# Designing a minibinder against an iron-molybdenum cofactor biosynthesis domain

A lysine in the first turn of a helix marked this site, presenting a positive charge beside exposed backbone NH groups. It belonged to the target, a bacterial dinitrogenase iron-molybdenum cofactor biosynthesis domain-containing protein.

Target sequence: MKIAITAHGEDRQATVDSRFGRADYFVLYDEEKDAWTALPNTQNLEAAHGAGIQAGQTLAKTGARVLITGHVGPKAFKVLQAEQIAMYSLGEMNGTAAEALAAFQSGKLTAIAVPNALDMKK

Starting 70-residue minibinder: SKSPEEITKEAVLELIEELGRPPKPEEVAKRIFEKYGDVLLLPDEEDALEFVFDDGAEIYEELVERAENQ

Folding the sequences together gives this model.
């Protein structure tokens, strides 16, 4: 199973990025290979709008089954859901990608079951 | 040429003054669509909402938290 984490850099020590569509990188952990890789999100950083939708399509091509990120818009959420990618929230975490993976593996992250920005601060 | 962050901030601050309360993301999206929909090439209010999530969420959260703490 591959787990994607939005990050400001390309390795496991990179700081997590709360942005999904505008994240600098997807840092990927492959549980079967016990290996880390990275995918730059540069094309979606340059989009005028719809970055989250395009980032979701990019992520789907990696075979990731899990996404760890901060904010997912309603259209990006639908793309990720249709690709059967489970989404988990960083919350207020600002540590490394490796720390975010550890938090996910120990069950400490909350699933994003609906677009989470619609529920904040009602 | 305003940045997405500046566009979101403008909409949030205008709506706080007009409503007397922090705006919901959908209200911010509607305002952005009305003022900048053509400039940003946004097809509808739902794409304006996606723009808020992609580009404005951090400033939105900051301003809403600040307004709620007053």
């Amino acid at each position: 199973m591959k787990i994607a984490i939005t990050a400001h850099g390309e390795d496991r020590q990179a700081t997590v990025d709360s942005r999904f569509g505008r994240a600098d990188y997807f840092v990927l952990y492959d549980e079967e290979k016990d290996a880390w890789t990275a995918l730059p999100n540069t094309q979606n950083l340059e989009a005028a709008h719809g970055a989250g939708i395009q980032a979701g399509q990019t992520l789907a091509k990696t075979g990731a089954r899990v996404l760890i990120t901060g904010h997912v818009g309603p259209k990006a959420f639908k793309v990720l859901q249709a690709e059967q990618i489970a989404m988990y929230s960083l919350g207020e975490m600002n540590g490394t990608a490796a720390e975010a993976l550890a938090a996910f593996q120990s069950g400490k992250l909350t699933a994003i079951a609906v677009p989470n920005a619609l529920d904040m601060k009602k | 040429s305003k940045s997405p962050e500046e566009i979101t901030k403008e909409a949030v601050l205008e709506l706080i003054e007009e409503l007397g309360r922090p705006p919901k993301p959908e209200e911010v999206a509607k305002r952005i669509f009305e003022k900048y929909g053509d400039v940003l090439l946004l097809p509808d209010e739902e794409d304006a909402l996606e723009f808020v999530f992609d580009d404005g969420a951090e400033i939105y959260e900051e301003l809403v938290e600040r307004a709620e703490n007053q």

All structures and effects on binding came from computation, and none from experiment.

The starting binder met that lysine, Lys75, with Glu46, Asp47 and Glu50 of its third helix. Further along, binder Phe53 lay against a largely nonpolar patch, and binder Asp55 paired with target Arg22. Each round made replacements in the best design so far, called the reference.

## Round 1: Glu26Ser and Leu42Phe

Introducing Glu26Ser and Leu42Phe into the binder decreased its predicted affinity for the target. Binder Glu26, in the second helix, had made no lasting contact, while Leu42, in a loop, had rested against target His49. The variant could not be placed reliably. A rigid ring may have fitted that histidine less well than leucine, or serine may have weakened the helix. Neither replacement was kept.

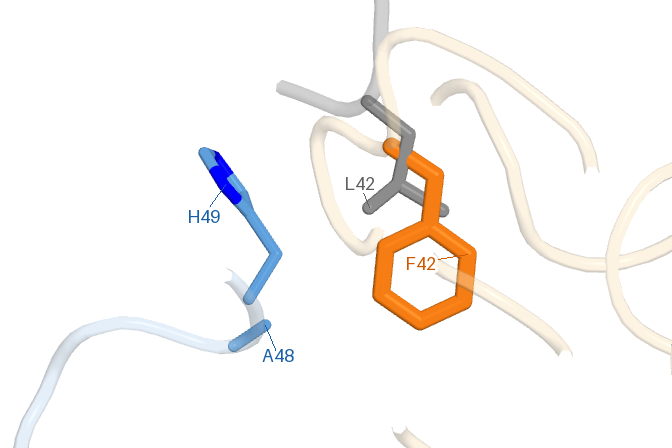
Leu42Phe is shown with target Ala48 and His49, with the old side chain gray, the new one orange and target residues blue. Dashes in these pictures mark polar contacts in a single prediction; the discussion ignores those that don't recur across predictions.

## Round 2: Glu50Leu and Phe53Pro

With Glu50Leu and Phe53Pro, the modelled complex seemed far more loosely bound. Binder Glu50 had hydrogen-bonded to the backbone of target Lys75 and Ala76, and binder Phe53 had covered target Val72, Gly73, Pro74, Ala117 and Leu118. No dependable binding arrangement emerged. A leucine side chain cannot accept hydrogen bonds, and proline removes the aromatic surface and tends to break helices, so either could have been responsible. The reference stood.

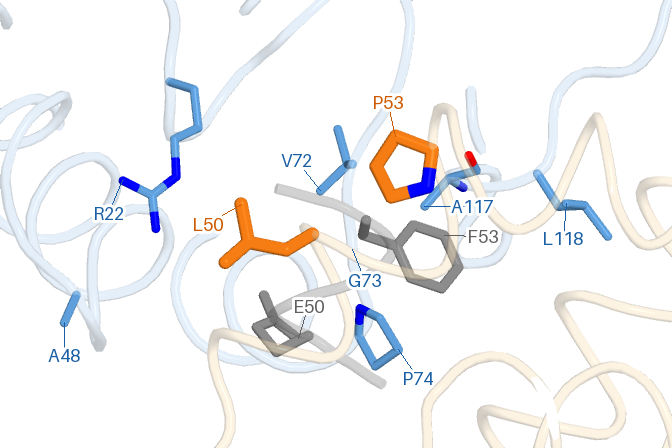
Phe53Pro and Glu50Leu appear with target residues including Val72, Pro74 and Leu118.

## Round 3: Asp47Lys and Phe53Val

Predicted binding strength for the Asp47Lys and Phe53Val variant was far lower than for the reference. Binder Asp47 had formed a salt bridge with target Lys75, which a lysine would probably repel. Valine, small and branched, could probably cover little of the patch beneath binder Phe53. Both explanations were inferences, since the variant's position was uncertain, and the pair was dropped.

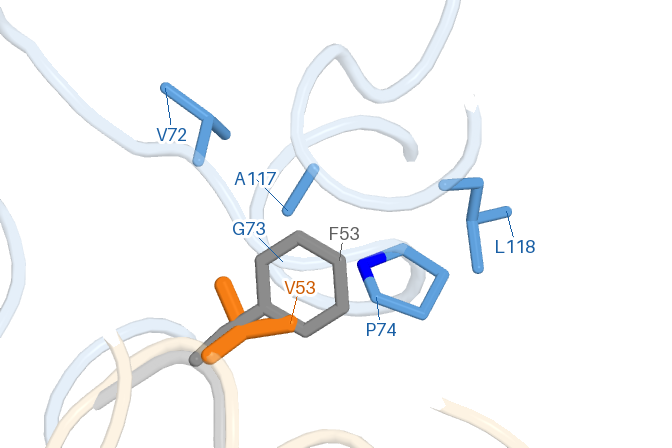
Phe53Val is overlaid on the earlier design's pose, with target Val72, Gly73, Pro74, Ala117 and Leu118.

## Round 4: Leu41Gly and Ala67Phe

Judged against the reference, the Leu41Gly and Ala67Phe variant's predicted hold on the target was firmer. Binder loop residue 41 hydrogen-bonded to target His49 through its backbone, so glycine preserved the bond. Binder residue 67, late in the third helix, had no persistent contact in either form. Elsewhere, salt bridges from binder Glu46 to target Lys75 and from binder Glu65 to target Lys121 disappeared. The contacts did not explain the gain. This variant became the reference.

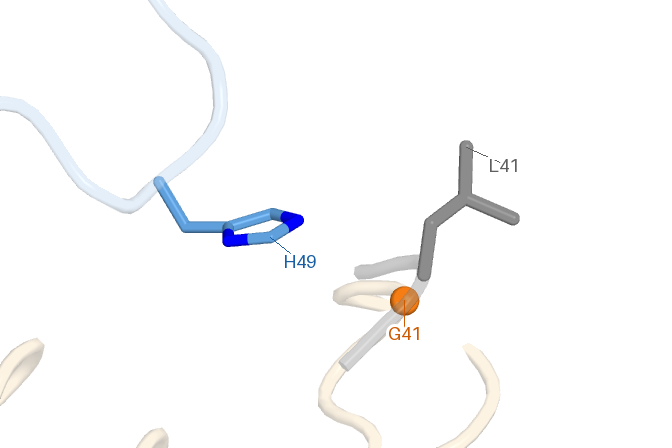
Leu41Gly is shown beside target His49.

## Round 5: Glu50Asp, Val52Ile and Glu61Gln

For Glu50Asp, Val52Ile and Glu61Gln, all in the third helix, the computed consequence was improved binding. The binder's shorter Asp50 retained the hydrogen bonds to the backbone of target Lys75 and Ala76 and added packing against target Pro74. Binder Ile52, like valine, only grazed target Leu118. Binder Gln61 gave up glutamate's hydrogen bond to target His71 and its packing on His71 and Leu118.

Nearby, binder Asp44 gained a salt bridge to target Lys75, while binder Glu46 and Asp47 settled against target Pro74 and Lys75, respectively. The shorter acid may have drawn the helix closer, although its contribution was not isolated. All three replacements were carried forward.

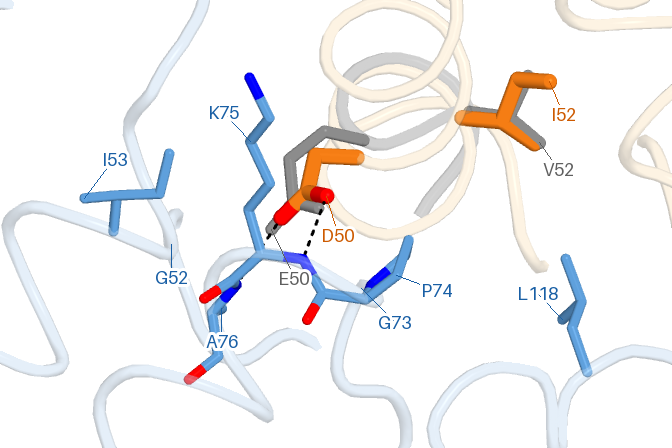
Glu50Asp and Val52Ile appear with target residues including Pro74, Lys75, Ala76 and Leu118.

## Round 6: Pro43Gln and Asp54Phe

When it came to Pro43Gln and Asp54Phe, predicted binding got much worse. Binder Pro43, in the loop, had only brushed target His49. Binder Asp54 had hydrogen-bonded to the backbone of target Ala51 and Gly52, at the start of another helix. Such helix ends suit a carboxylate because their NH groups lack partners within the helix. Phenylalanine cannot fill that role, perhaps explaining why no convincing complex formed. The reference was retained.

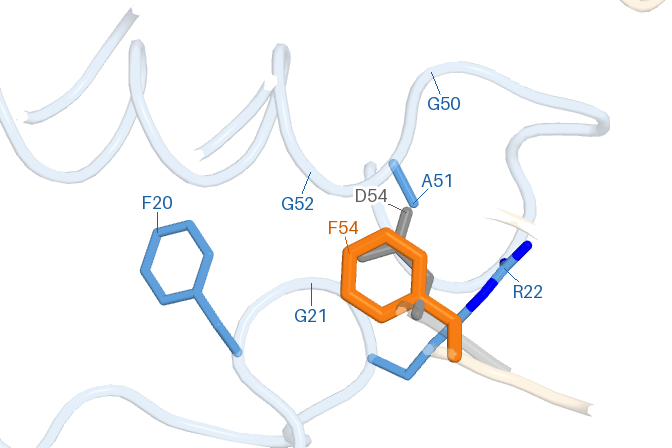
Asp54Phe is shown with target residues including Arg22, Ala51 and Gly52.

## Round 7: Asp44Phe and Glu46Asp

Introducing Asp44Phe and Glu46Asp decreased the binder's predicted affinity. Binder Asp44, in the loop, had paired with target Lys75, which phenylalanine merely skimmed. Binder Glu46 had lain against target Pro74 and Lys75 and bridged to target Lys78, whereas aspartate lost that salt bridge and most of the packing. Loss of charge at one position and of reach at the other may both have mattered. Neither replacement was adopted.

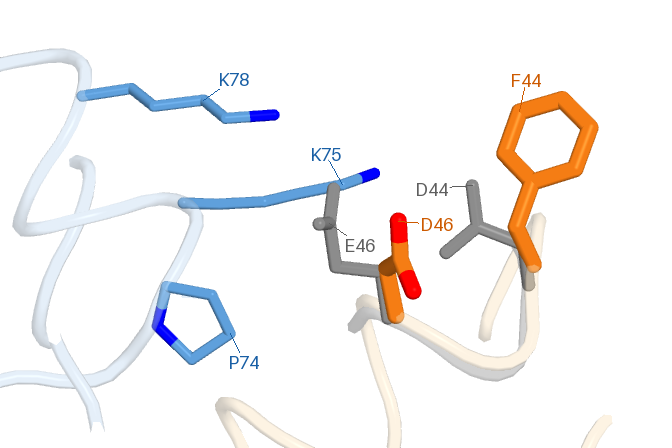
Glu46Asp and Asp44Phe appear with target Pro74, Lys75 and Lys78.

## Round 8: Asp50Val and Asp54Tyr

With Asp50Val and Asp54Tyr, the modelled complex seemed much more loosely bound. Each binder aspartate had capped the start of a target helix, and the variant found no well-defined position. Valine has no polar side-chain atoms, and tyrosine holds its hydroxyl far beyond an aspartate's reach, so both caps were probably lost. The pair was discarded.

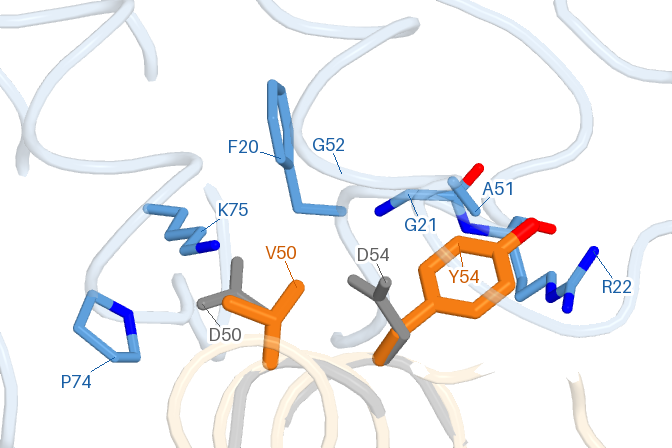
Asp54Tyr and Asp50Val are overlaid on the earlier design's pose, with target residues including Ala51, Gly52, Pro74 and Lys75.

## Round 9: Pro43Asp, Phe53Gly and Asp54Glu

Computed binding strength for the Pro43Asp, Phe53Gly and Asp54Glu variant was far below that of the reference. Binder Pro43 had been peripheral, but Phe53 had spanned target His71 through Pro74, plus Asn116 and Leu118. Glycine offered nothing to fill that space. Glutamate kept the charge of binder Asp54 but may have overshot its backbone partners. With simultaneous replacements and no trustworthy placement, these effects could not be separated. None was kept.

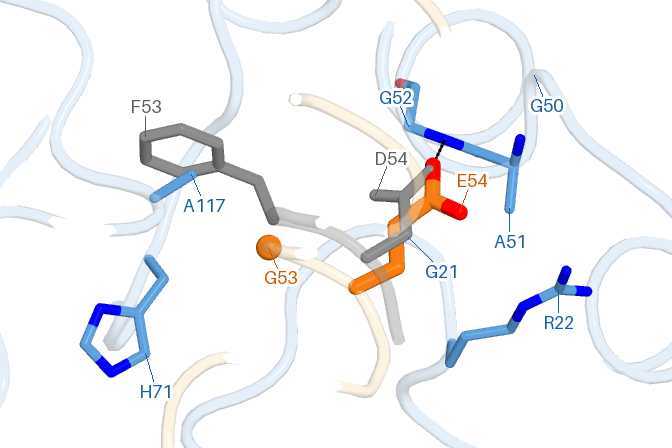
Asp54Glu and Phe53Gly are shown with target residues including Ala51, Gly52 and His71.

## Round 10: Asp44Glu, Asp47Glu and Phe53Pro

Against the reference, the Asp44Glu, Asp47Glu and Phe53Pro variant's expected hold was far looser. Binder Asp44 and Asp47 had both formed salt bridges with target Lys75, and glutamate preserved their charge. Proline in place of the binder's broadly packed Phe53 was therefore the likelier cause, though the variant's geometry remained unresolved. The reference stayed.

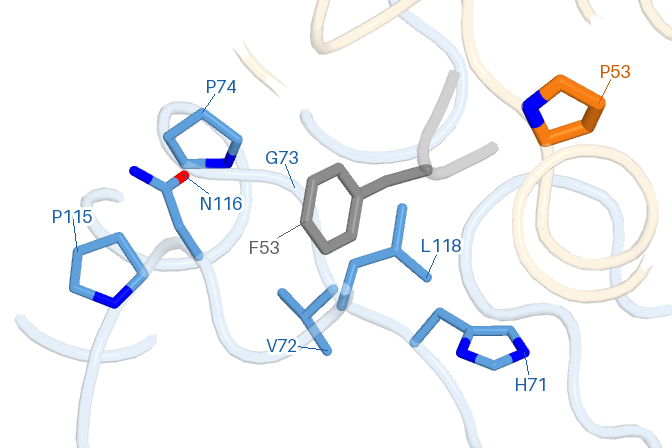
Phe53Pro is overlaid on the earlier design's pose, with target residues including His71, Pro74 and Leu118.

## Round 11: Glu46Phe and Glu58Arg

For Glu46Phe and Glu58Arg, the predicted consequence was much weaker binding. In the binder's third helix, Glu46 had paired with target Lys78, and Glu58 had hydrogen-bonded to target Ser18. The variant did not dock convincingly. Removing both acids and adding a positive charge plausibly suited this basic site poorly. Both replacements were set aside.

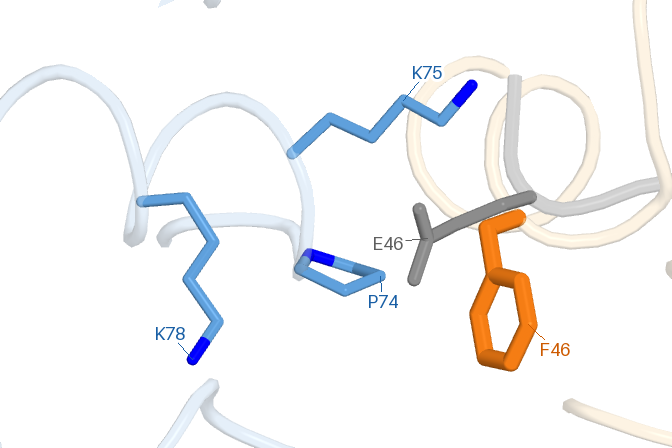
Edited position Glu46Phe appears beside target Pro74, Lys75 and Lys78.

## Round 12: Pro43Lys and Ala57Val

When it came to Pro43Lys and Ala57Val, predicted binding got much better. Binder Ala57, one helical turn beyond Phe53, had touched target His71, and valine reached target Leu118 as well. Binder Lys43 lost proline's faint contact with target His49 and found no stable partner. Added nonpolar packing by valine was the more apparent explanation, although a change in the loop could also have helped. This variant became the reference.

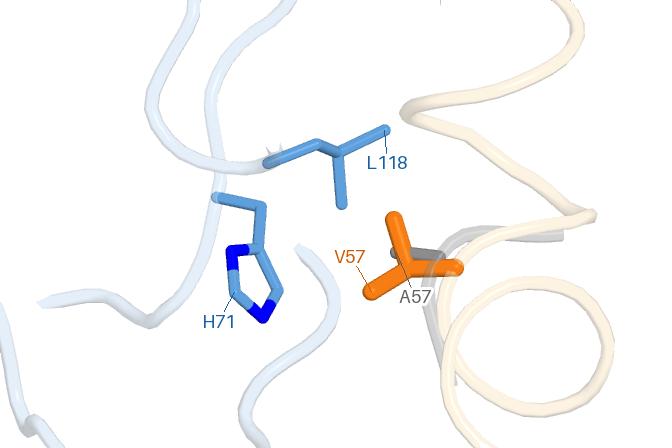
Ala57Val is shown with target His71 and Leu118.

## Round 13: Gly41Ser and Glu46Arg

Introducing Gly41Ser and Glu46Arg greatly decreased predicted affinity. Binder Gly41 had bonded to target His49 through its backbone, which serine could in principle also do. Arginine, however, reversed the charge of binder Glu46 beside target Lys75 and Lys78. Repulsion was a reasonable inference, but no reliable structure was available to show it. The reference was unchanged.

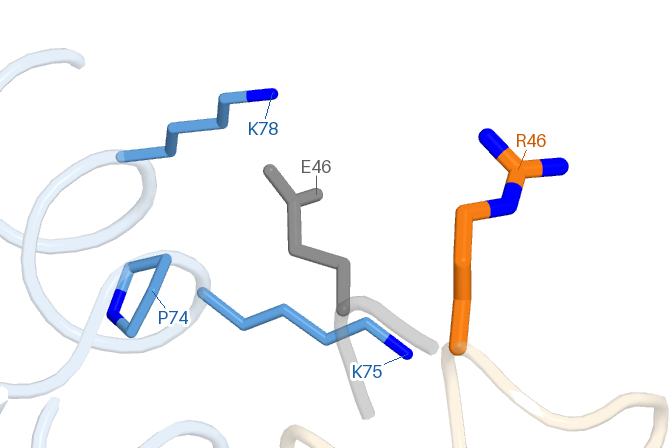
Glu46Arg appears with target Pro74, Lys75 and Lys78.

## Round 14: Pro25Lys and Gln61Ile

With Pro25Lys and Gln61Ile, the computed complex seemed far more loosely bound. Binder Pro25, in the second helix, had leaned on target Leu118. Lysine kept that contact, packed against target Asn116 and hydrogen-bonded to its backbone. Binder Ile61 exchanged glutamine's glancing contacts with target His71 and Leu118 for packing against target Met120. These added contacts did not account for the decline, and neither replacement was kept.

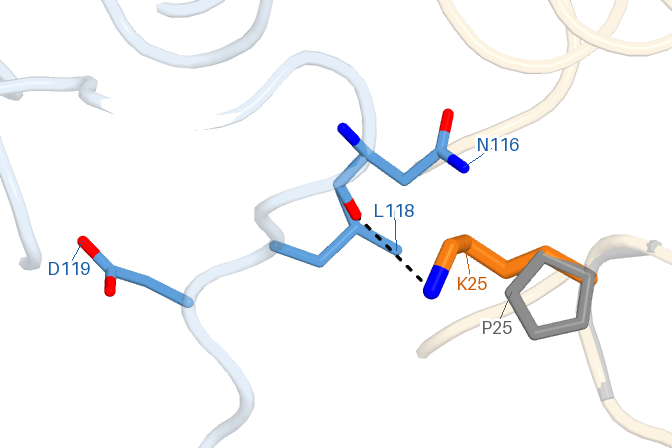
Pro25Lys is shown with target Asn116, Leu118 and Asp119.

## Round 15: Asp50Asn and Val57Leu

Predicted binding strength for the Asp50Asn and Val57Leu variant was much lower than for the reference. Asparagine resembled binder Asp50 in size but lacked its charge, probably making a poorer partner for the backbone of target Lys75 and Ala76. Leucine may have crowded target His71 and Leu118, where binder Val57 had fitted. The variant's placement was uncertain, and the reference stood.

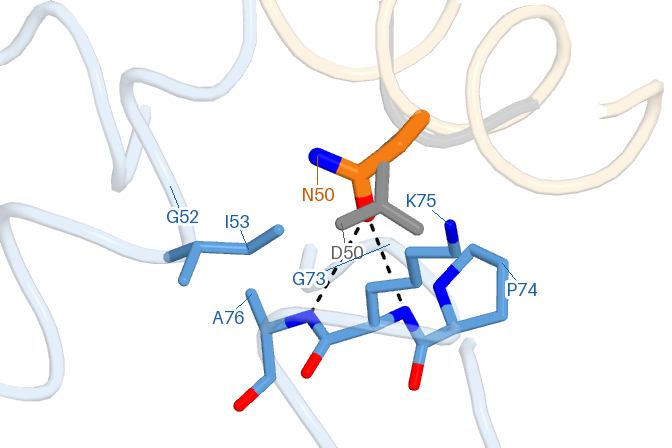
Asp50Asn appears with target residues including Gly73, Pro74, Lys75 and Ala76.

## Round 16: Asp50Ala and Ile52Val

Judged against the reference, the Asp50Ala and Ile52Val variant's predicted hold was far looser, and no credible arrangement was found. Binder Ile52 had scarcely met target Leu118, and valine had been tolerated there earlier. Suspicion therefore fell on alanine, which could not reproduce the hydrogen bonds from binder Asp50 to target Lys75 and Ala76. The pair was dropped.

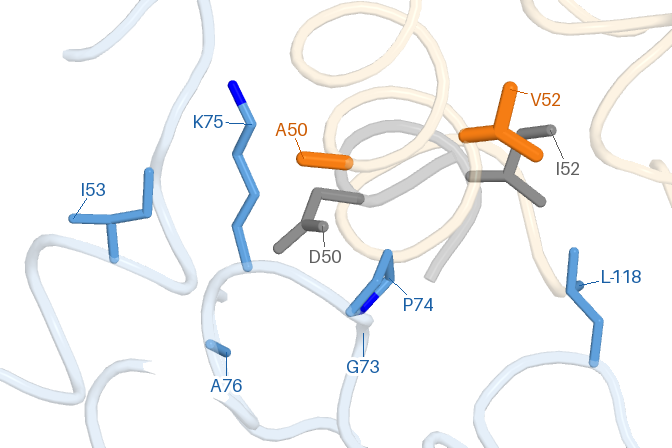
Asp50Ala and Ile52Val are shown with target residues including Lys75, Ala76 and Leu118.

## The resulting design

The best design overall came from round 12 and was predicted to bind far better than the start. It carried Leu41Gly, Pro43Lys, Glu50Asp, Val52Ile, Ala57Val, Glu61Gln and Ala67Phe.

Final sequence: SKSPEEITKEAVLELIEELGRPPKPEEVAKRIFEKYGDVLGLKDEEDALDFIFDDGVEIYQELVERFENQ

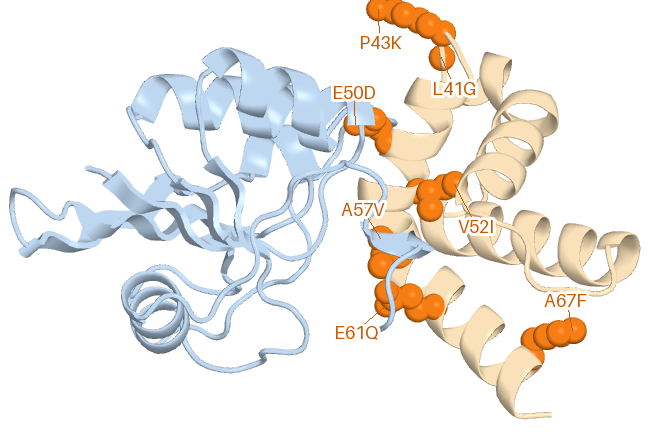
The whole final complex is shown with the target pale blue, the binder pale orange and side chains differing from the start as orange spheres.

## What the target wanted from a binder

The predictions favored a binder helix with Phe53 on the patch between target Pro74 and Leu118, flanked by Asp50 and Asp54 capping the target helices at Lys75 and Ala51. Beside these, they favored a compact nonpolar residue, valine, at binder position 57. Binder Asp44, Glu46, Asp47 and Asp55 complemented target Lys75, Lys78 and Arg22, while the binder backbone at positions 40 and 41, together with Leu42, held target His49.

Because replacements always came in groups, these individual preferences remained inferences. The predictions argued against small residues or proline at binder position 53, uncharged residues at 50, aromatic rings at 44, 46 or 54, and positive charges at 46 or 47, where the binder faced the target's lysines.